# Design review: a nanobody against a bacterial acyltransferase domain protein

This site asks a binder to cover nonpolar side chains on helices while accommodating the charged groups around them, many of them carboxylates that are costly to take out of water without a partner. The target is a bacterial phospholipid/glycerol acyltransferase domain-containing protein, and the binder is a 120-residue nanobody.

Target sequence: MKDIKITDNHPVKKRKKLGPIGRFLLKLVNWNIVGNLPDKKRIIIASAPHSSTFDAIYAYFVCLAVDLKFYFLGSVSMFTRIVVPLPFKKNPDKLGIPHPFGAFQNKRLIEFGGIPVWRAKSTGVTQQVIEQLETKEKFILYLTVEGEMKTNQTIKSGFHYIGKALDATIVPTKIDYKNRRFELMDVLELTDSVEVDKEALMDRYHLVQGKNKTFFKPGSK

Starting nanobody: QLQLVESGGGLVQPGGSLRLSCEASGFPLRLLSIGWYRQAPGKQRELVAYINLLGNTIYADSVKGRFTISRDNAKNTVYLQMNSLRPEDTAIYYCAKAVLIGGRVRPNYWGKGTPVTVSS

Structure prediction before any mutation:
Amino acid sequence: MKDIKITDNHPVKKRKKLGPIGRFLLKLVNWNIVGNLPDKKRIIIASAPHSSTFDAIYAYFVCLAVDLKFYFLGSVSMFTRIVVPLPFKKNPDKLGIPHPFGAFQNKRLIEFGGIPVWRAKSTGVTQQVIEQLETKEKFILYLTVEGEMKTNQTIKSGFHYIGKALDATIVPTKIDYKNRRFELMDVLELTDSVEVDKEALMDRYHLVQGKNKTFFKPGSK
Amino acid sequence: QLQLVESGGGLVQPGGSLRLSCEASGFPLRLLSIGWYRQAPGKQRELVAYINLLGNTIYADSVKGRFTISRDNAKNTVYLQMNSLRPEDTAIYYCAKAVLIGGRVRPNYWGKGTPVTVSS
């Protein structure tokens, strides 16, 4: 695993004891992170393309392995329940099965950097994220920019609005399954147009819609 | 593009009232925290009032009880109601996009300003 350069502007986690475990787990699964973070206090890691549920596991191992504090979003169900695929449950805030250690699970996930969001709430997810991050001097927010893990992906607007509201630096991050790595890319400079910024992100990830609709290769047929 | 346009300034007698408006365009106000600042002749620009996106407010000690900051997200506008005006309130008043970090309000985008003169 390549060492990520940490500066005084970066949020450092207080508990570093799990770093060796995270690096060991990354080695076991043969996964890595490459590239550098900009020397900025407020960073949004805009990640795509997502095509596997294992992306979250690999991202978790990276979060353990590096000395940086990461924030990530999760439905409130993820914080108190055992989330299982229940095809008859439609409420995104009540997925899975409640369990007696839900309060402990919630506390641990928040300590780890989890930001609970209510997806059915009239206050949108973007505003909920801004409300929870605006007072933090330093943060690194891990944000998935795709709406769903299906082949017909579009880019969500959250990175643009959160980035502009919080004056955060956008770091596009490619999930490269062929080379088994997260690739931190050059800063994306936000414009006043959300649609221009979405196009710029798609260009960075080389998301190309062809006959077979693929997110991984430019010009793929 | 985010634009902040102040209005409502002018000449007023001591003891009078003014309401300043800051209209945001090009970005949803509901996602922003806003500060009002003022700069008197020969002085540094100072925070007058701050309101975050949740509606929580902070006031400078010199204006507490006299000034009220409020927001109307439907009109994309932040207001500063200034009552019991004094000659020392004379300044150019600026609306700013700001954040509160570590107890300090940090502006990062400014409006053009609107002059307020309190004089008999």
């Amino acid at each position: 695993m390549k060492d990520i350069k940490i500066t005084d502007n970066h949020p450092v986690k207080k508990r570093k004891k799990l770093g060796p475990i995270g690096r060991f787990l990354l080695k076991l699964v043969n996964w890595n992170i490459v590239g550098n973070l900009p020397d900025k206090k407020r960073i949004i890691i805009a990640s795509a393309p997502h095509s596997s549920t294992f992306d979250a596991i690999y991202a978790y191992f990276v979060c353990l392995a590096v000395d940086l504090k990461f924030y990530f979003l999760g439905s409130v169900s993820m914080f108190t329940r055992i989330v299982v695929p229940l095809p008859f449950k439609k409420n995104p805030d009540k997925l899975g099965i409640p369990h007696p250690f839900g309060a402990f699970q919630n506390k641990r996930l928040i300590e780890f950097g989890g930001i609970p969001v209510w997806r059915a709430k009239s206050t949108g997810v973007t505003q909920q994220v801004i409300e929870q991050l605006e007072t933090k001097e330093k943060f690194i927010l891990y944000l998935t920019v795709e709406g769903e893990m299906k082949t017909n992906q579009t880019i969500k607007s959250g990175f643009h609005y959160i980035g502009k509201a919080l004056d955060a630096t956008i770091v596009p991050t490619k999930i490269d399954y062929k080379n088994r790595r997260f690739e931190l890319m050059d800063v994306l400079e936000l414009t006043d147009s959300v649609e221009v910024d979405k196009e710029a992100l798609m260009d960075r990830y080389h998301l190309v819609q062809g006959k077979n609709k693929t997110f991984f290769k430019p010009g793929s047929k | 593009q985010l634009q902040l346009v102040e209005s409502g300034g002018g000449l007023v007698q001591p003891g009078g009232s003014l309401r300043l408006s800051c209209e945001a365009s090009g970005f949803p106000l509901r996602l922003l925290s806003i500060g009002w600042y003022r700069q008197a002749p020969g002085k540094q620009r100072e925070l007058v009032a701050y309101i975050n996106l949740l509606g929580n407010t902070i006031y400078a000690d010199s204006v507490k009880g006299r000034f009220t900051i409020s927001r109307d997200n439907a009109k994309n506008t932040v207001y500063l109601q200034m009552n019991s005006l004094r000659p020392e309130d004379t300044a150019i008043y600026y609306c700013a996009k700001a954040v509160l970090i570590g107890g300090r309000v940090r502006p990062n985008y400014w409006g053009k300003g609107t002059p307020v003169t309190v004089s008999s």

All structures and binding outcomes here are computed predictions, with none measured in the laboratory. Numbering is sequential along each chain and follows no antibody scheme. Every substitution is in the nanobody, and each variant is compared with the reference, the best design up to that point.

## Leu53 to His and Ile101 to Gln

This variant is predicted to bind far less tightly than the reference and is set aside. In the reference, Leu53 in CDR2 rests against target Ile130, Glu131 and Glu134, while Ile101 in CDR3 lies against target Arg42 and Glu137. The variant has no reliable bound structure. Making both side chains polar plausibly costs nonpolar contact, but their shares cannot be separated.

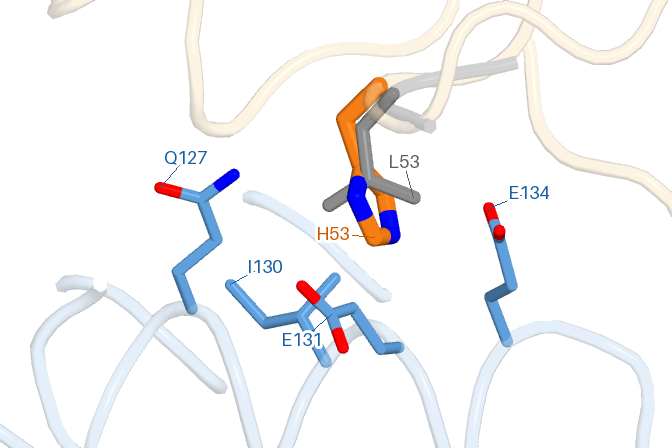
Leu53 to His near target Gln127, Ile130, Glu131 and Glu134, with the old side chain gray, the new one orange and target residues blue. Here and below, any dashes link polar atoms that lie close in one sampled model; the text counts only contacts that most of the models share.

## Asn52 to Asp

With Asn52 changed to Asp, predicted affinity stays about the same, and the reference stands. This CDR2 position trades a hydrogen bond to target Glu134 for a negative charge beside it, and binder Ile101 loses contact with target Arg42. Both changes look unfavorable, so the contacts do not explain the tolerance.

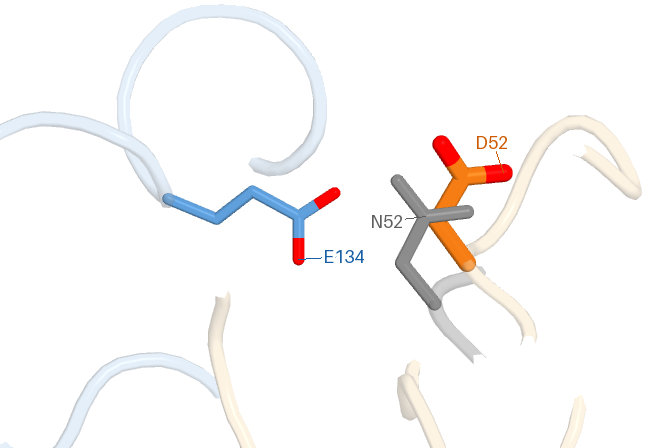
Asn52 to Asp beside target Glu134.

## Lys97 to Asn and Ile101 to Ala

These CDR3 substitutions seem to hurt predicted binding badly, and neither is kept. Lys97 normally hydrogen-bonds to the backbone of target Lys164 and lies against target Ala165. Asn may be too short to do the same, and Ala offers less surface than Ile to target Arg42 and Glu137. The variant cannot be placed with confidence, and either loss could be responsible.

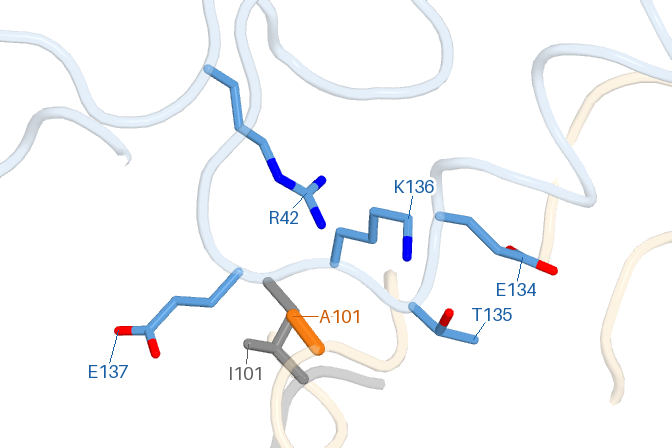
Ile101 to Ala with target Arg42, Thr135 and Glu137.

## Gly102 to Pro

Taken alone, Gly102 to Pro is expected to weaken binding, so Gly stays. Both residues only graze target Thr135, but neighboring binder Ile101 loses its contact with target Arg42. Proline may restrict a CDR3 conformation that glycine allows.

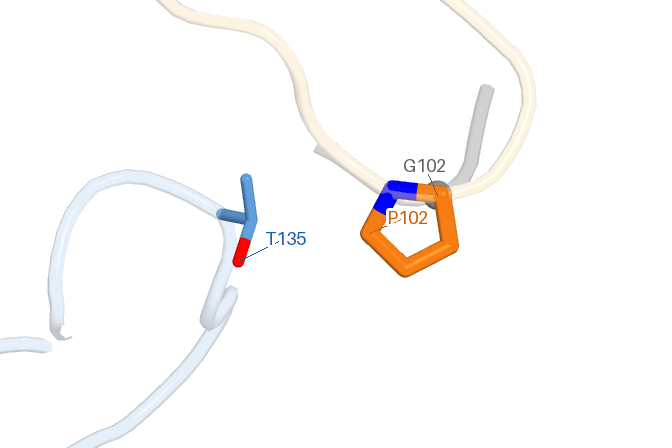
Gly102 to Pro near target Thr135.

## Pro28 to Gly

When Pro28 becomes Gly, predicted affinity falls sharply, and Pro is retained. Its ring in CDR1 sits against target Tyr161, and without it no dependable complex emerges. Glycine removes that surface and loosens the backbone, either of which could matter.

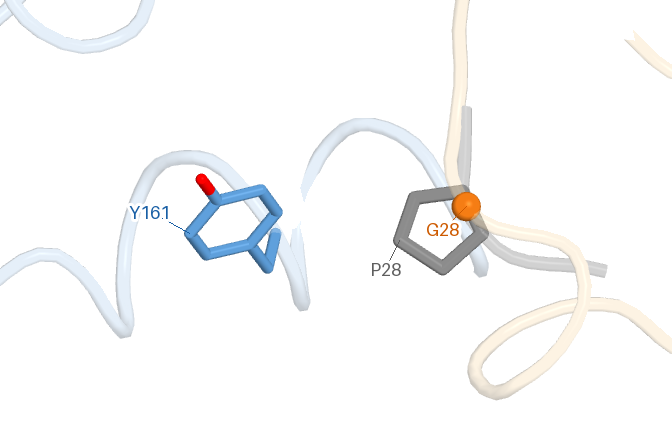
Pro28 to Gly beside target Tyr161.

## Asn108 to Ser

The Asn108 to Ser change seems to help predicted binding, and this variant becomes the reference. Asn in CDR3 hardly meets target Asp167, whereas Ser hydrogen-bonds to it, suggesting that a compact hydroxyl suits this carboxylate. Binder Ile101 again leaves target Arg42, so that contact appears dispensable.

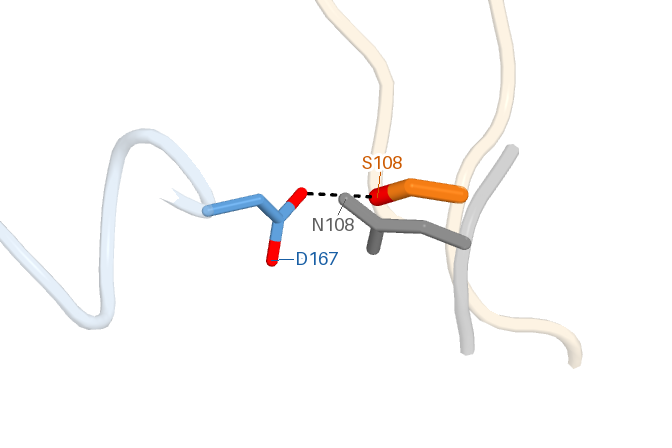
Asn108 to Ser beside target Asp167.

## Ser108 to His

On its own, Ser108 to His is predicted to bind less tightly than the reference, which keeps Ser. His preserves the hydrogen bond to target Asp167 and adds packing there, while binder Leu53 gains contact with target Gln127. These gains do not account for the decline, though the ring may be harder to accommodate.

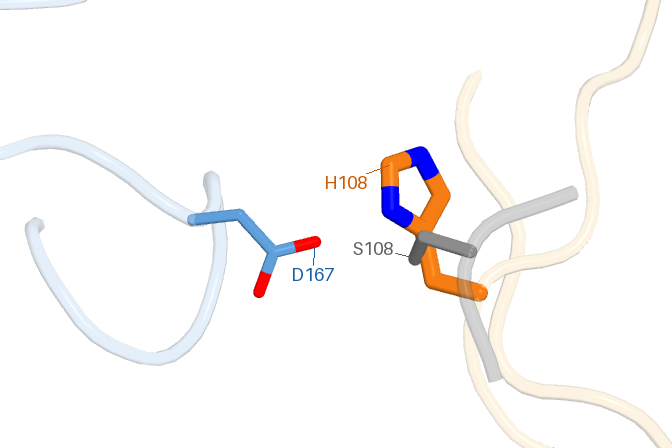
Ser108 to His beside target Asp167.

## Ile101 to His

With His in place of Ile101, affinity is expected to decrease, so Ile stays. In the current reference Ile touches target Thr135 and Glu137, while His keeps only Glu137. A branched aliphatic side chain probably fits this target loop better, consistent with the earlier pairs containing Gln or Ala here.

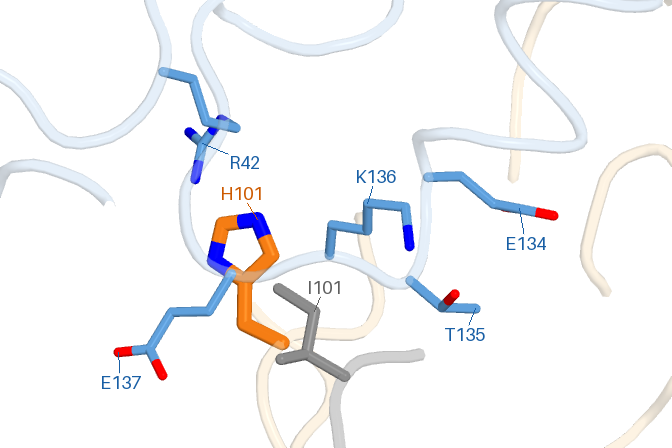
Ile101 to His with target Arg42, Thr135 and Glu137.

## Leu32 to Trp

Leu32 to Trp appears to do great harm to modelled binding and is dropped. Leu in CDR1 makes only marginal contact with target Ala165, and the Trp variant has no trustworthy placement. The large indole may crowd the interface or distort its own loop.

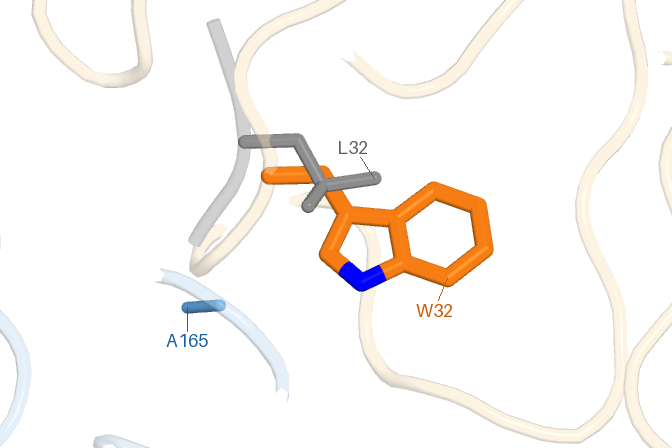
Leu32 to Trp near target Ala165.

## Lys97 to Gly and Arg106 to Asp

This CDR3 variant is predicted to bind far more weakly and is not carried forward. By now Lys97 hydrogen-bonds to the backbone of target Lys164 and Ala165, lies against Ala165 and forms a salt bridge with target Asp167. Binder Arg106 pairs with target Glu137. No convincing complex remains, plausibly because two positive charges vanish and a negative one appears near acidic residues. Neither substitution is tested separately.

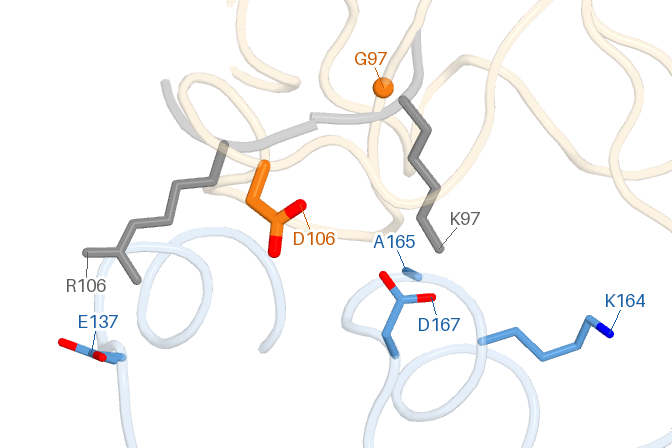
Lys97 to Gly and Arg106 to Asp, laid onto the earlier design's pose, with target Glu137, Lys164, Ala165 and Asp167.

## Phe27 to Gly

When Phe27 becomes Gly, computed affinity drops steeply, and Phe is kept. This CDR1 ring covers target Tyr161, Lys164 and Ala165, and the variant's position on the target is uncertain without it. The ring likely serves as a nonpolar anchor and may also support the loop.

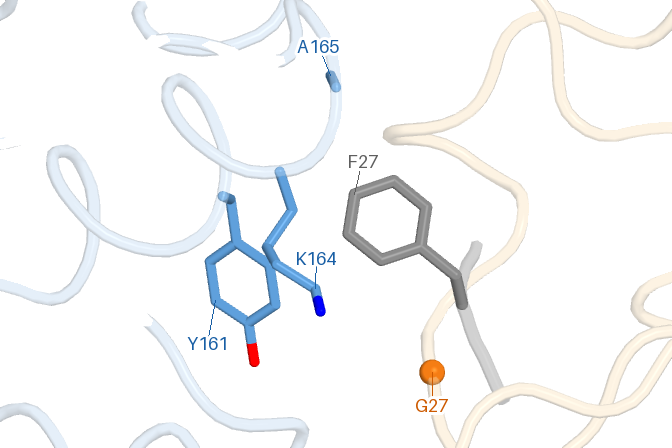
Phe27 to Gly with target Tyr161, Lys164 and Ala165.

## Leu54 to Lys

Leu54 to Lys seems to improve predicted binding and joins the reference. Both side chains lie against target Glu131 from CDR2, with no new salt bridge, so the contacts alone do not explain the gain. Lysine may preserve the packing through its methylenes while adding general attraction to an acidic helix.

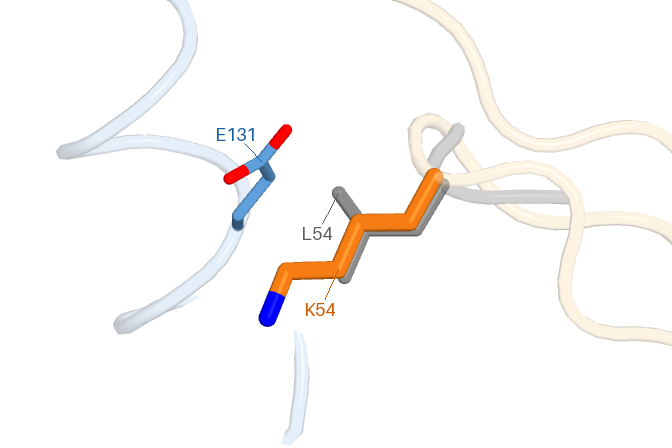
Leu54 to Lys beside target Glu131.

## Arg30 to Leu and Tyr50 to Gln

Taken together, these substitutions are expected to loosen binding, and both are left out. In CDR1, Leu30 settles against target Gln127, which Arg only brushes. In CDR2, Gln50 gives up Tyr's faint contact with target Glu134.

CDR3 contacts also shift: binder Leu100 meets target Thr135 and hydrogen-bonds through its backbone to target Arg42, while binder Ile101 and Arg106 both lose target Glu137. The decline cannot be assigned to either substitution.

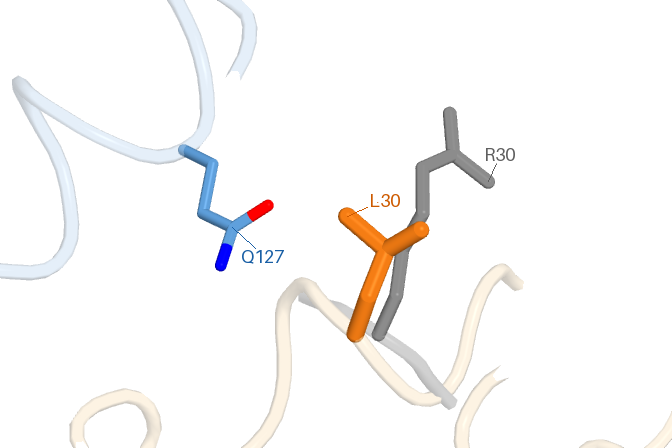
Arg30 to Leu beside target Gln127.

## Ser33 to Arg

With Ser33 changed to Arg, predicted affinity decreases greatly, so Ser stays. Its hydrogen bond from CDR1 to target Glu134 gives way to a salt bridge and packing with the same residue. Those apparently favorable contacts leave the result unexplained, although fitting so large a charged group here may cost more than the pairing returns.

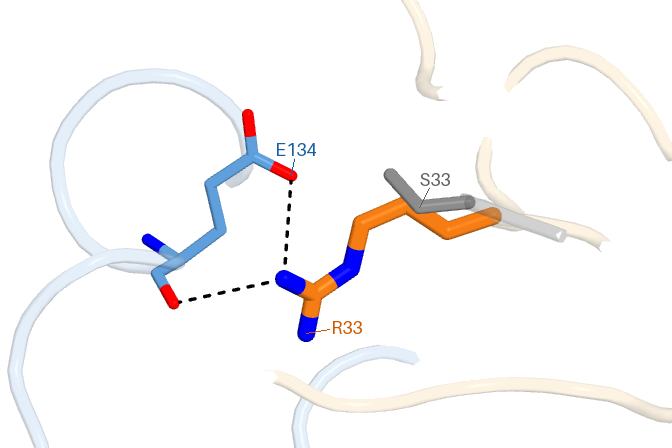
Ser33 to Arg beside target Glu134.

## Arg30 to Ile and Val99 to Gln

This pair seems to strengthen modelled binding, and both enter the reference. Ile30 rests on target Gln127, which Arg scarcely reaches. In CDR3, Val99 only skims target Arg42, Glu134 and Leu166. Gln99 hydrogen-bonds to target Arg42, Asp167 and the Ala165 backbone, and lies against Leu166.

Elsewhere, binder Lys97 regains its hydrogen bond to the target Ala165 backbone, and binder Arg106 loses its salt bridge with target Glu137. An amide that both donates and accepts hydrogen bonds plausibly suits this mixed-charge spot, but the gain belongs to the pair.

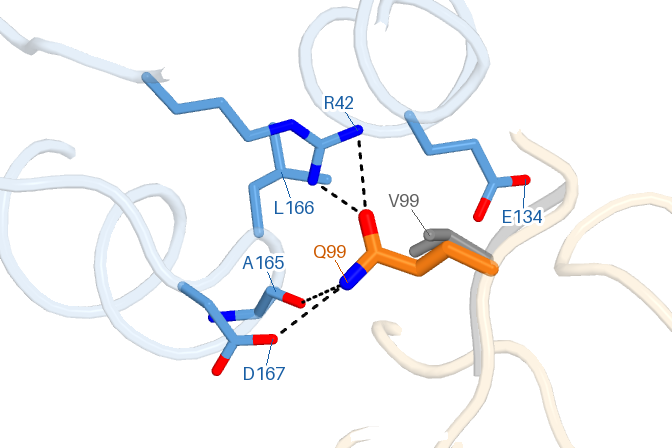
Val99 to Gln among target Arg42, Glu134, Ala165, Leu166 and Asp167.

## Tyr50 to Asp

Taken alone, the Tyr50 to Asp variant is predicted to bind about as tightly as the reference, which stands. Tyr has a glancing contact with target Glu134, and Asp has no persistent partner. Binder Arg106 recovers its salt bridge with target Glu137, while binder Gln99 loses target Leu166 and Asp167. These shifts may offset each other or simply matter little.

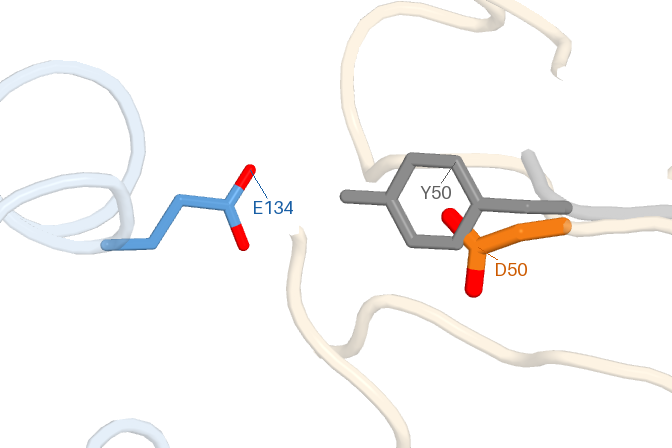
Tyr50 to Asp near target Glu134.

## Gln99 to Arg

With Arg replacing Gln99, affinity is expected to stay roughly level, and Gln is retained. Arg exchanges Gln's contacts for hydrogen bonds to the backbone of target Glu134, Lys136 and Leu166, while bringing its charge close to target Arg42. The new bonds may compensate for the lost ones and the repulsion, suggesting that more than one long polar side chain can serve here.

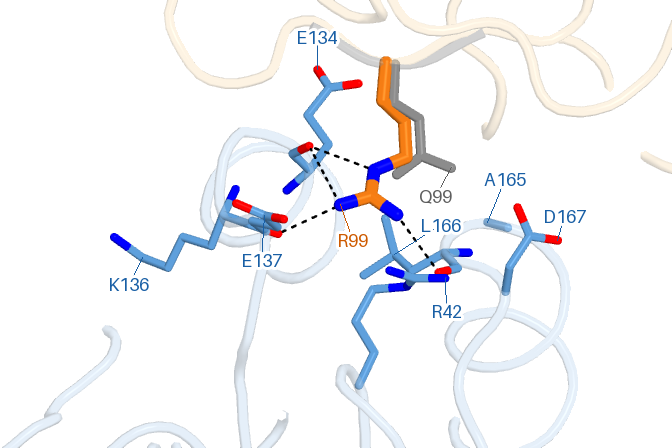
Gln99 to Arg with target Arg42, Glu134, Lys136, Leu166 and Asp167.

## The final design and what the target favors

The best design carries Arg30 to Ile, Leu54 to Lys, Val99 to Gln and Asn108 to Ser. It is predicted to bind far better than the start, with a confidently modelled interface.

Final nanobody: QLQLVESGGGLVQPGGSLRLSCEASGFPLILLSIGWYRQAPGKQRELVAYINLKGNTIYADSVKGRFTISRDNAKNTVYLQMNSLRPEDTAIYYCAKAQLIGGRVRPSYWGKGTPVTVSS

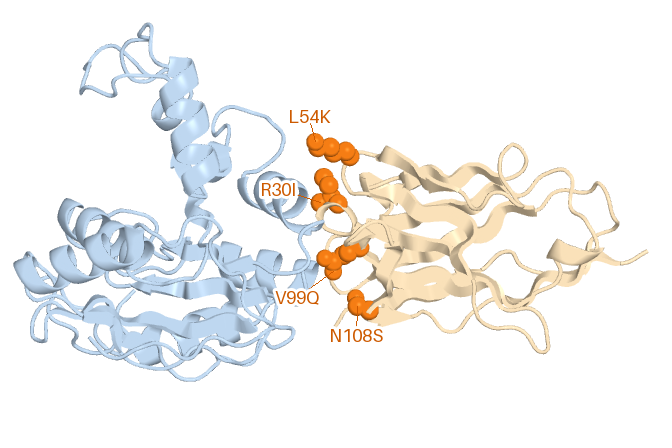
The final complex, with the target pale blue, the nanobody pale orange and side chains that differ from the start as orange spheres.

The predictions favor nonpolar coverage of the target helices. Binder Phe27 and Pro28, against target Tyr161, have the clearest individual support. Binder Leu31 and Leu53 extend the coverage to target Ile130, and Ile30 reaches target Gln127, though none is tested alone. On the nearby target loop, binder Ile101 is preferred to His.

Around that patch, the predictions favor polar side chains of suitable length. Small hydroxyls at binder positions 33 and 108 suit target Glu134 and Asp167, respectively, and Lys54 suits target Glu131. Binder Lys97 and a long polar residue at 99, either Gln or Arg, reach the target backbone.

They disfavor glycine at binder positions 27 and 28, proline at 102, added bulk at 32, 33 and 108, and replacing Lys97 and Arg106 together with Gly and Asp. Positions 50 and 52 each tolerate Asp without benefit. An extra contact or salt bridge does not by itself improve predicted binding here, particularly when a large side chain replaces a serine to make it.